The starting design was a 63-residue helical minibinder set against a Reelin domain-containing protein from Meganyctiphanes norvegica. All structures and binding outcomes described here were computed, and none was measured.

Target sequence: MWIPVSVLSWALVVGMASAHSTGAPAIACSDMTPLHGVDPQPPPSPYSLTYSEIGTGYNVVLEAAGGDSFKGFFIQAREPGTSNLIGAFNFDSSDIQYVDCSGGTNNAVTHTSSSEKTKIEVTWEPSIGFTGEAVFTASVVRAKTEFWVRQESDVIIIQS

Starting design: MSPEEKDYFKISAALLSAIAEDGINPRNLLNGNPTEEELAEIREEVTDEIWPLFEEFLREQQQ

Co-folded model of the target and the binder:
Amino acid sequence: MWIPVSVLSWALVVGMASAHSTGAPAIACSDMTPLHGVDPQPPPSPYSLTYSEIGTGYNVVLEAAGGDSFKGFFIQAREPGTSNLIGAFNFDSSDIQYVDCSGGTNNAVTHTSSSEKTKIEVTWEPSIGFTGEAVFTASVVRAKTEFWVRQESDVIIIQS
Amino acid sequence: MSPEEKDYFKISAALLSAIAEDGINPRNLLNGNPTEEELAEIREEVTDEIWPLFEEFLREQQQ
Repeated sequence: MWIPVSVLSWALVVGMASAHSTGAPAIACSDMTPLHGVDPQPPPSPYSLTYSEIGTGYNVVLEAAGGDSFKGFFIQAREPGTSNLIGAFNFDSSDIQYVDCSGGTNNAVTHTSSSEKTKIEVTWEPSIGFTGEAVFTASVVRAKTEFWVRQESDVIIIQS
Repeated sequence: MSPEEKDYFKISAALLSAIAEDGINPRNLLNGNPTEEELAEIREEVTDEIWPLFEEFLREQQQ
């Protein structure tokens, strides 16, 4: 049950080496690369991940530049530098579905099909009573050999 | 499997679903109940070293 780590785990094997994850096994640093023989693309991602305030929450947008698109995505919100997920998402599109991570509810979103997409728009509310820093992360697939893992938005300061 | 490891495999499952040749809705992978065809497609994309861990993830999602 405990997972051994190697640098190559997710391109060829599961990696447990930590680079960025706080408190998480090294797997989190190898992020999303069980793909045989293919590493994620280096930063920066060509996709924009931005937010703006709306009411008590935020509008969150993952978007491709003109002429570009993506087939898949996975979006979470967390405390920066940690694996602590916060808040919950909402949306009004059949292209999007909820994922429940870390025992929470509706705290991640992903695609429902691999059709080409240029923009994903969701709303997000911080957890009730949360005060601190938050950041959105997105993992995005353009094609089998072109994917980016856990690109980050700017940090949000949440005041209760 | 730790919650962080499960989340990692959830993200992995979503990304794998997007690169599958026919494209698949990741819901069955996330629920731990991929169809035989989905499993065969994903199997080709995961190394032999990782596969037992991915299988453990799938079993734990079935709860």

The binder's first helix formed most of the interface, laying I11, A14, L15 and A18 across a largely nonpolar patch of target M32, F74, S139 and V141. On the same helix, D7 hydrogen-bonded to target S102, and Y8 lay along the target loop from I27 to M32. Binder N25, P26 and R27 met the target around Q97, H111 and T112, while binder E45 engaged target H36 and K144.

## Trial 1: E49->K

With replacement E49->K, predicted binding weakened sharply relative to the starting design. Binder E49, in helix 4, had no persistent target contact, and the variant could not be placed reliably. The contacts did not explain the cost of this charge reversal.

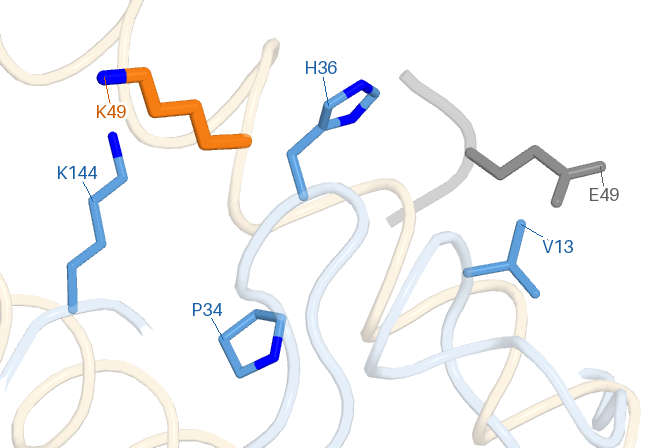
E49->K overlaid on the earlier pose near target P34, H36 and K144, with the old side chain gray, the new one orange and target residues blue. These views use one predicted model apiece and draw its polar contacts as dashes; only those that persist from model to model count as bonds in the text.

## Trial 2: L15->M + A18->Q

For the L15->M + A18->Q variant, predicted affinity fell far below that of the current lead, still the starting design. Binder L15 and A18 had both rested on target V141, and no dependable binding mode remained. Longer side chains may have crowded this patch, although neither replacement was isolated.

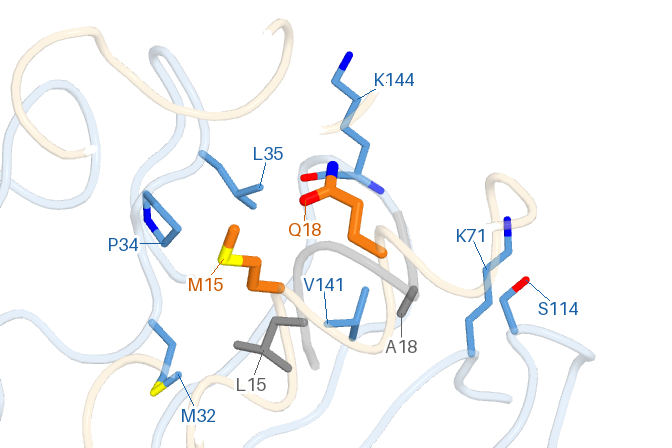
L15->M + A18->Q overlaid on the earlier pose near target M32, K71 and V141.

## Trial 3: P26->I

For the P26->I variant, predicted affinity declined. In helix 2, proline had touched target H111 and T112, whereas isoleucine reached only H111. Binder N25 also lost its hydrogen bond to target Q97, suggesting that the rigid proline helped position its neighbor.

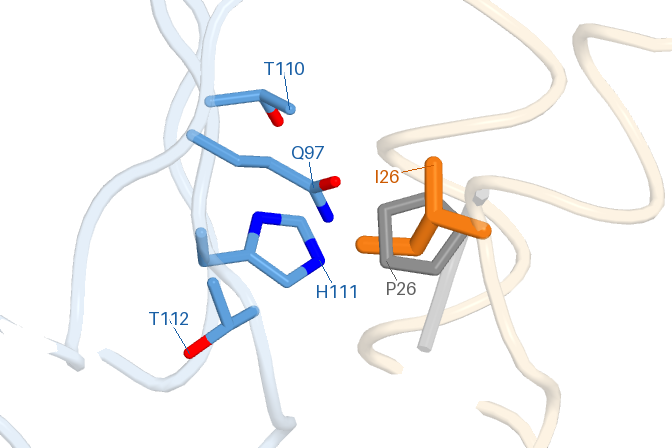
P26->I beside target Q97, H111 and T112.

## Trial 4: D7->Y + L15->F

With D7->Y + L15->F, modelled binding weakened greatly. Binder D7 had hydrogen-bonded to target S102, and binder L15 had sat among target M32, S139 and V141. The variant had no reliable placement, perhaps because one or both aromatic rings were too bulky.

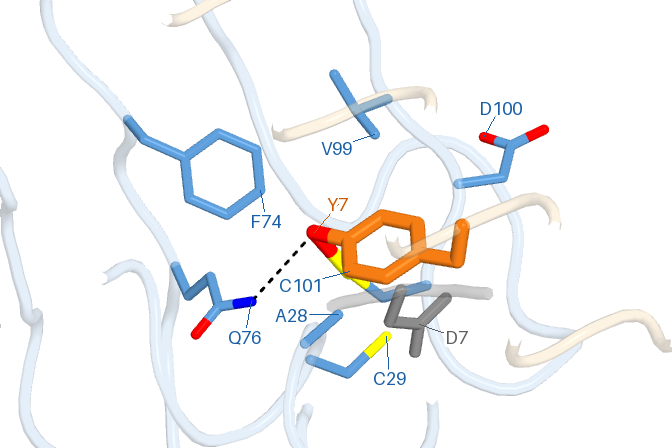
D7->Y near target F74, D100 and C101.

## Trial 5: E21->D + I50->A

For the E21->D + I50->A variant, predicted affinity rose relative to the current lead. Neither original residue had made steady contact. In a shifted pose, binder loop residue D21 formed a salt bridge with target K144, and A50 in helix 4 settled against target L35. The shorter side chains may have allowed a better seating, though their contributions were not separated. Both were carried forward.

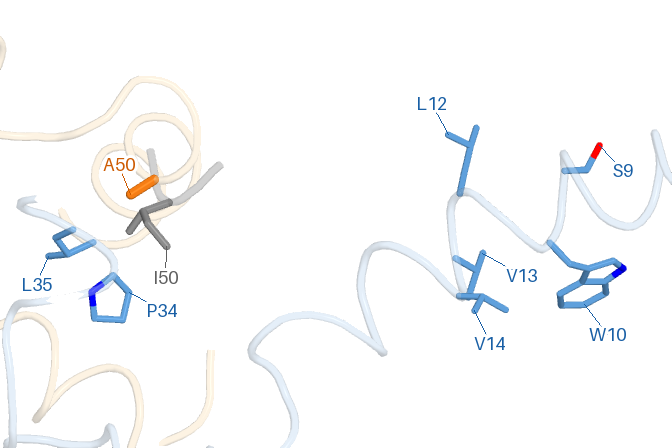
I50->A near target V13, P34 and L35.

## Trial 6: E4->A + L15->V

For the E4->A + L15->V variant, computed affinity declined steeply. Binder E4 had only grazed the target, and alanine made no lasting contact. Binder L15 had touched target M32, F73, S139 and V141, but valine kept only V141. An underfilled patch was the likelier cause, although the replacements came together.

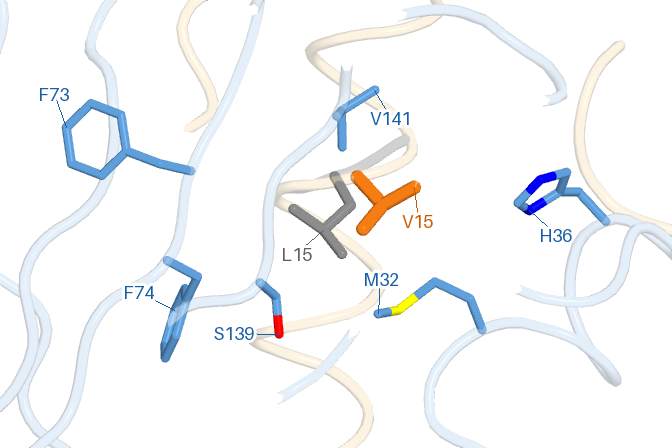
L15->V with target M32, F73, S139 and V141.

## Trial 7: D7->E

Replacement D7->E weakened predicted binding relative to the current lead. Aspartate had lain against target C101 and hydrogen-bonded to the backbone and side chain of target S102. The longer glutamate instead formed salt bridges with target R78 and R150, which apparently did not compensate.

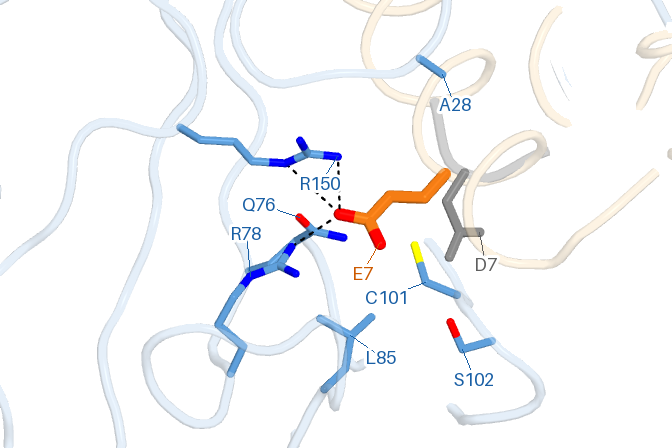
D7->E with target R78, C101, S102 and R150.

## Trial 8: I11->Y + S12->D

For the I11->Y + S12->D variant, predicted affinity fell sharply. Binder Y11 kept the contact with target F74 and added a hydrogen bond to target S139, while binder D12, like the serine before it, lay against target L35. The pose shifted, and binder L15 lost target M32 and F73. Either the larger ring or a charge beside leucine could have displaced helix 1.

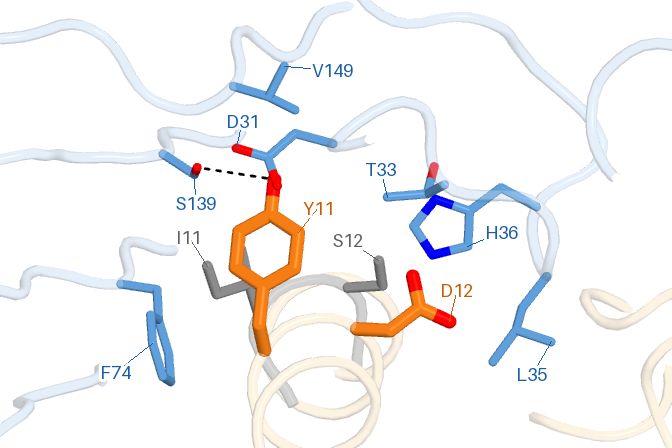
I11->Y + S12->D with target L35, F74 and S139.

## Trial 9: F9->I

For the F9->I variant, modelled affinity held about steady. The phenylalanine in helix 1 had rested on target L35, which isoleucine only brushed. Binder L16 gained contact with that leucine, possibly offsetting the loss. The replacement was not kept.

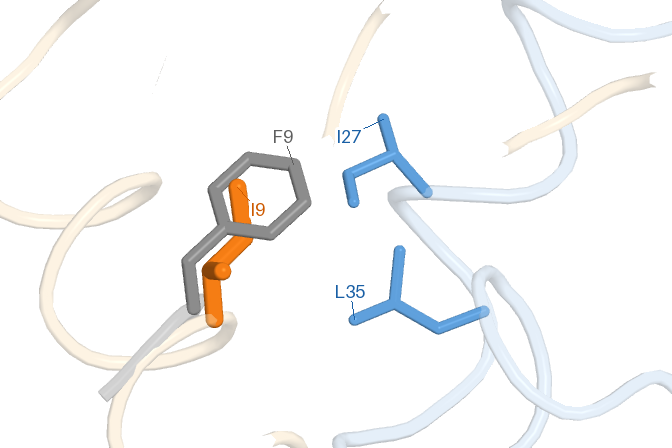
F9->I beside target I27 and L35.

## Trial 10: F54->R

With F54->R, predicted binding weakened greatly, and no trustworthy pose emerged. Binder F54, in helix 4, had only skimmed target L35, too little to explain the result. A charged residue here may have disturbed the binder's own packing.

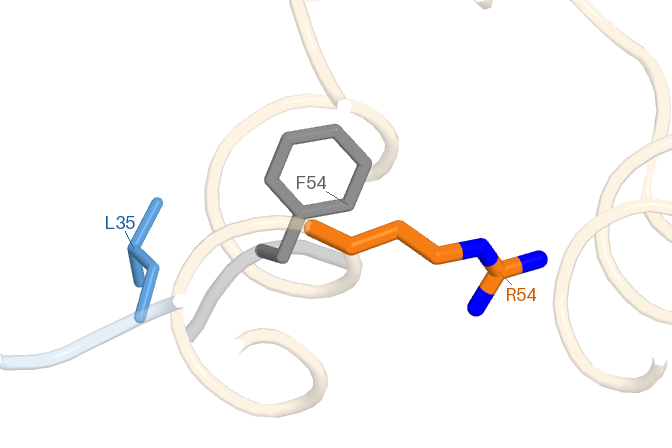
F54->R overlaid on the earlier pose near target L35.

## Trial 11: D7->R + V46->D

For the D7->R + V46->D variant, expected affinity fell far below the current lead's, and the placement became uncertain. One replacement reversed the charge facing target S102, and the other put a carboxylate where the binder's loop valine had covered target L35. Either could have been responsible.

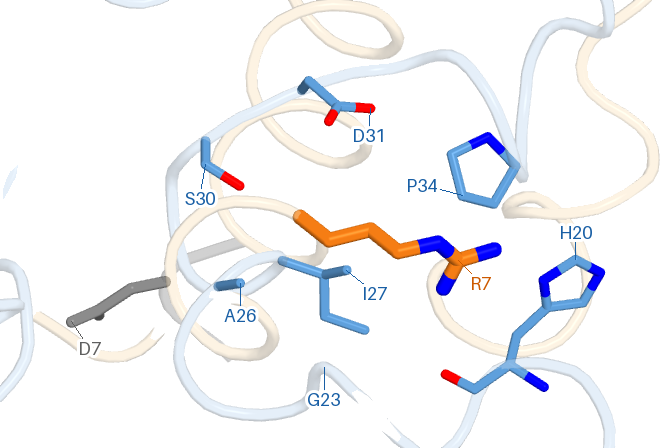
D7->R overlaid on the earlier pose near target I27, S30 and D31.

## Trial 12: L15->K

For the L15->K variant, predicted affinity declined steeply. Leucine had nestled among target M32, F73, S139 and V141, whereas the lysine variant could not be positioned with confidence. This largely nonpolar site probably could not accommodate a buried charge.

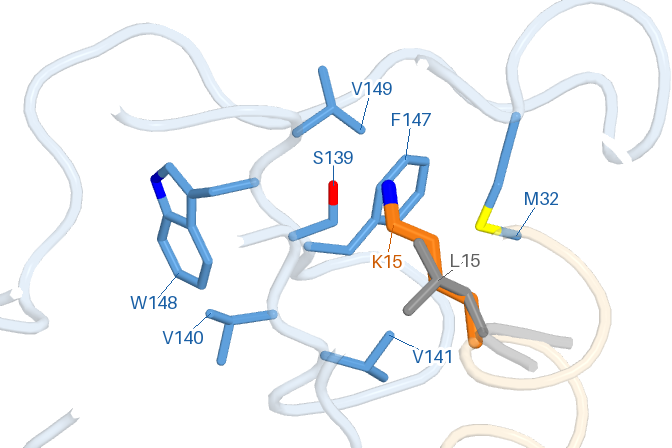
L15->K overlaid on the earlier pose near target M32, S139 and V141.

## Trial 13: E5->Y + L15->H

With E5->Y + L15->H, computed binding weakened sharply, leaving no reliable pose. Binder E5, in helix 1, had no steady target contact, so a polar ring at the nonpolar site of binder L15 was the more plausible cause, though it was not tested alone.

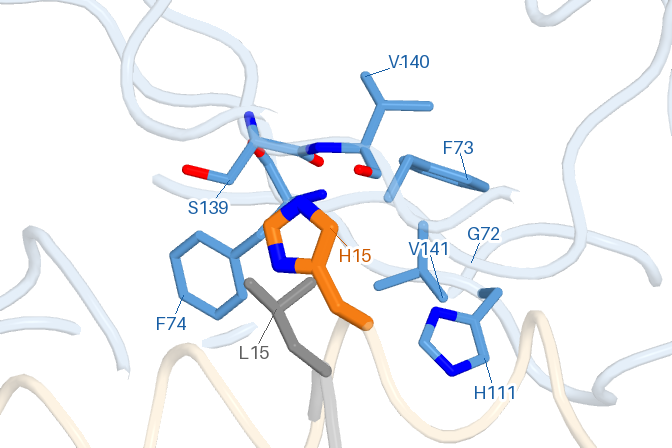
L15->H overlaid on the earlier pose near target F73, S139 and V141.

## Trial 14: I11->Y

For the I11->Y variant, predicted affinity rose, and it became the current lead. Isoleucine had touched only target F74, while tyrosine also reached target M32, probably covering the nonpolar patch more fully. By comparison, the loss in trial 8 appeared to stem from S12->D, alone or in combination with the tyrosine.

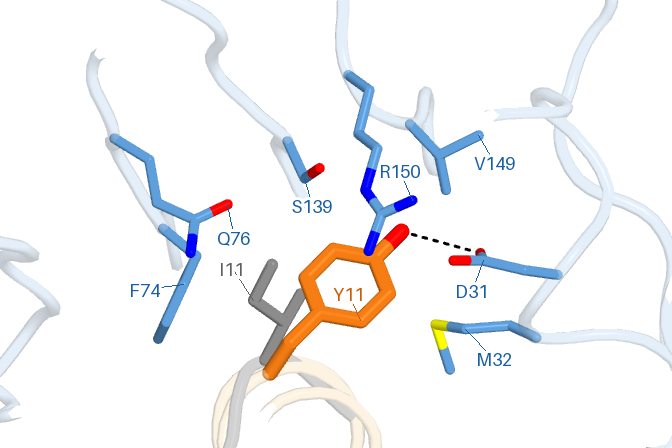
I11->Y with target M32, F74 and S139.

## Trial 15: D21->A

For the D21->A variant, modelled affinity declined greatly. Alanine made no lasting contact in place of the salt bridge to target K144. The pose shifted, and binder N25 lost its hold on target T112, suggesting that the charge pair had anchored this binder loop.

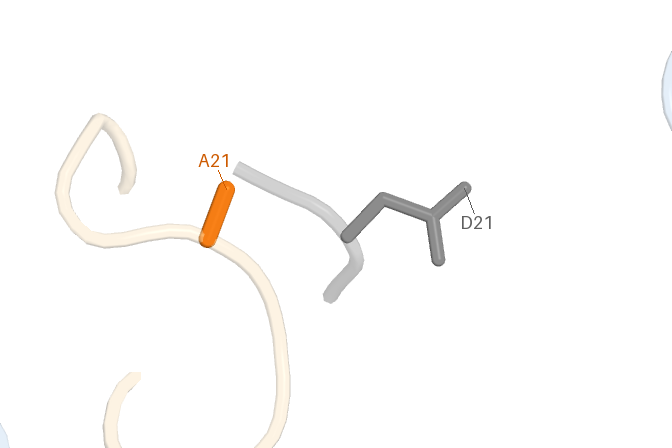
D21->A, with the earlier binder overlaid on the new pose.

## Trial 16: D21->T + E45->K

With D21->T + E45->K, predicted binding weakened severely, and the binder had no convincing placement. Binder D21 and E45, the latter in helix 3, had both formed salt bridges with target K144. Removing both acids and adding a lysine probably turned attraction into repulsion.

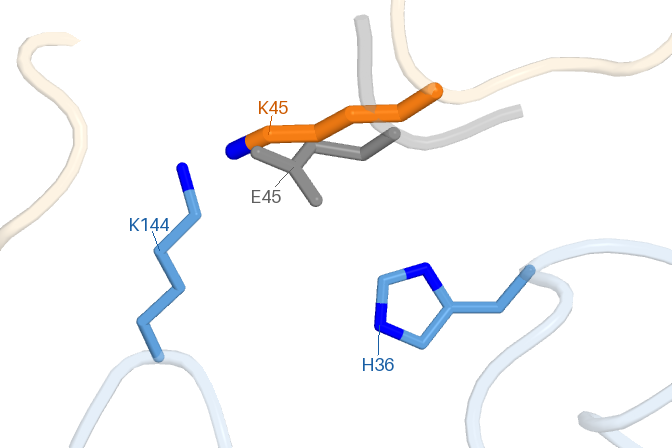
E45->K overlaid on the earlier pose near target H36 and K144.

## Trial 17: I24->Y + A50->Y

For the I24->Y + A50->Y variant, predicted affinity rose relative to the current lead. Binder loop residue 24 only brushed target H111 and S114 before and after, although neighboring G23 gained a backbone hydrogen bond to target S114. Binder Y50 covered target P34 as well as L35, plausibly because a flat ring suits proline. Neither replacement was isolated, and both were carried forward.

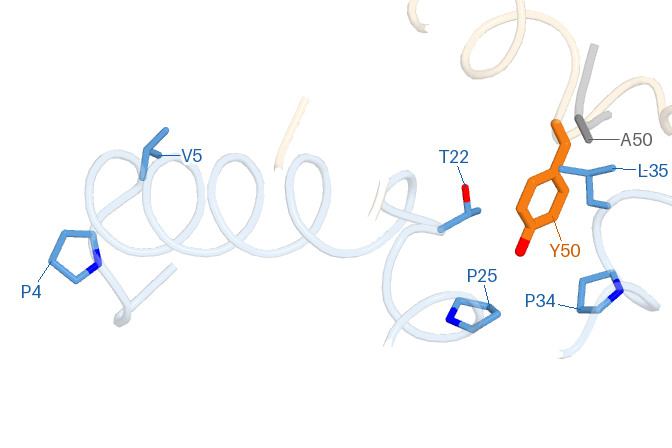
A50->Y with target P25, P34 and L35.

## Trial 18: Y8->R + L16->A

For the Y8->R + L16->A variant, computed affinity declined sharply, with no dependable pose. Binder Y8 had lain against target P25, S30, D31 and L35, and binder L16 against target M32 and H36. Either replacement, or both, probably removed packing that steadied helix 1.

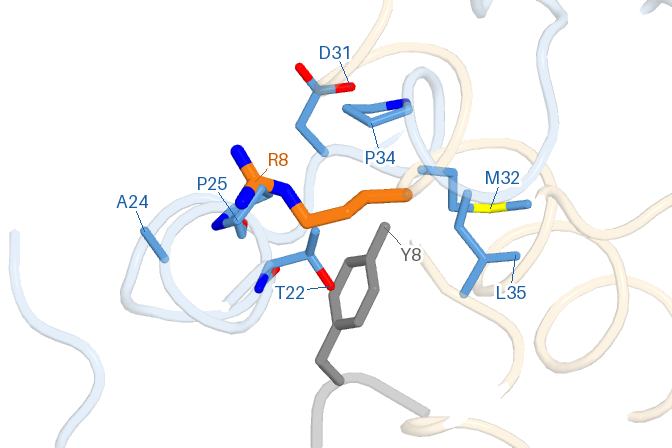
Y8->R overlaid on the earlier pose near target P25, D31 and L35.

## The final design and the target's preferences

The best design came from trial 17 and was predicted to bind far better than the start, with a confidently modelled interface. Its net replacements were I11->Y + E21->D + I24->Y + I50->Y.

Final design: MSPEEKDYFKYSAALLSAIADDGYNPRNLLNGNPTEEELAEIREEVTDEYWPLFEEFLREQQQ

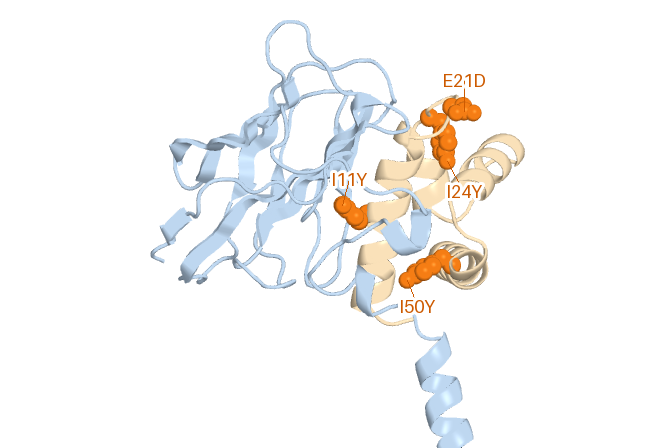
The final complex, with the target pale blue, the binder pale orange and side chains that differ from the start as orange spheres.

The predictions favored a first helix that covered target M32, F74 and V141 with tyrosine at binder position 11 and leucine at 15, flanked by Y8 and L16. Every variant lacking L15 fared much worse, although only lysine was tried alone. Around this patch, they favored aspartate at binder position 7 for target S102, and acidic binder D21 and E45 for target K144. Proline was preferred to isoleucine at binder position 26, and tyrosines at 24 and 50 were favored as a pair, with Y50 covering target P34 and L35.

The predictions argued against lengthening binder D7, removing the acids near target K144, and placing charge at binder position 15 or beside target L35. They also disfavored positive residues at binder positions 49 and 54, even though those sites made little direct contact.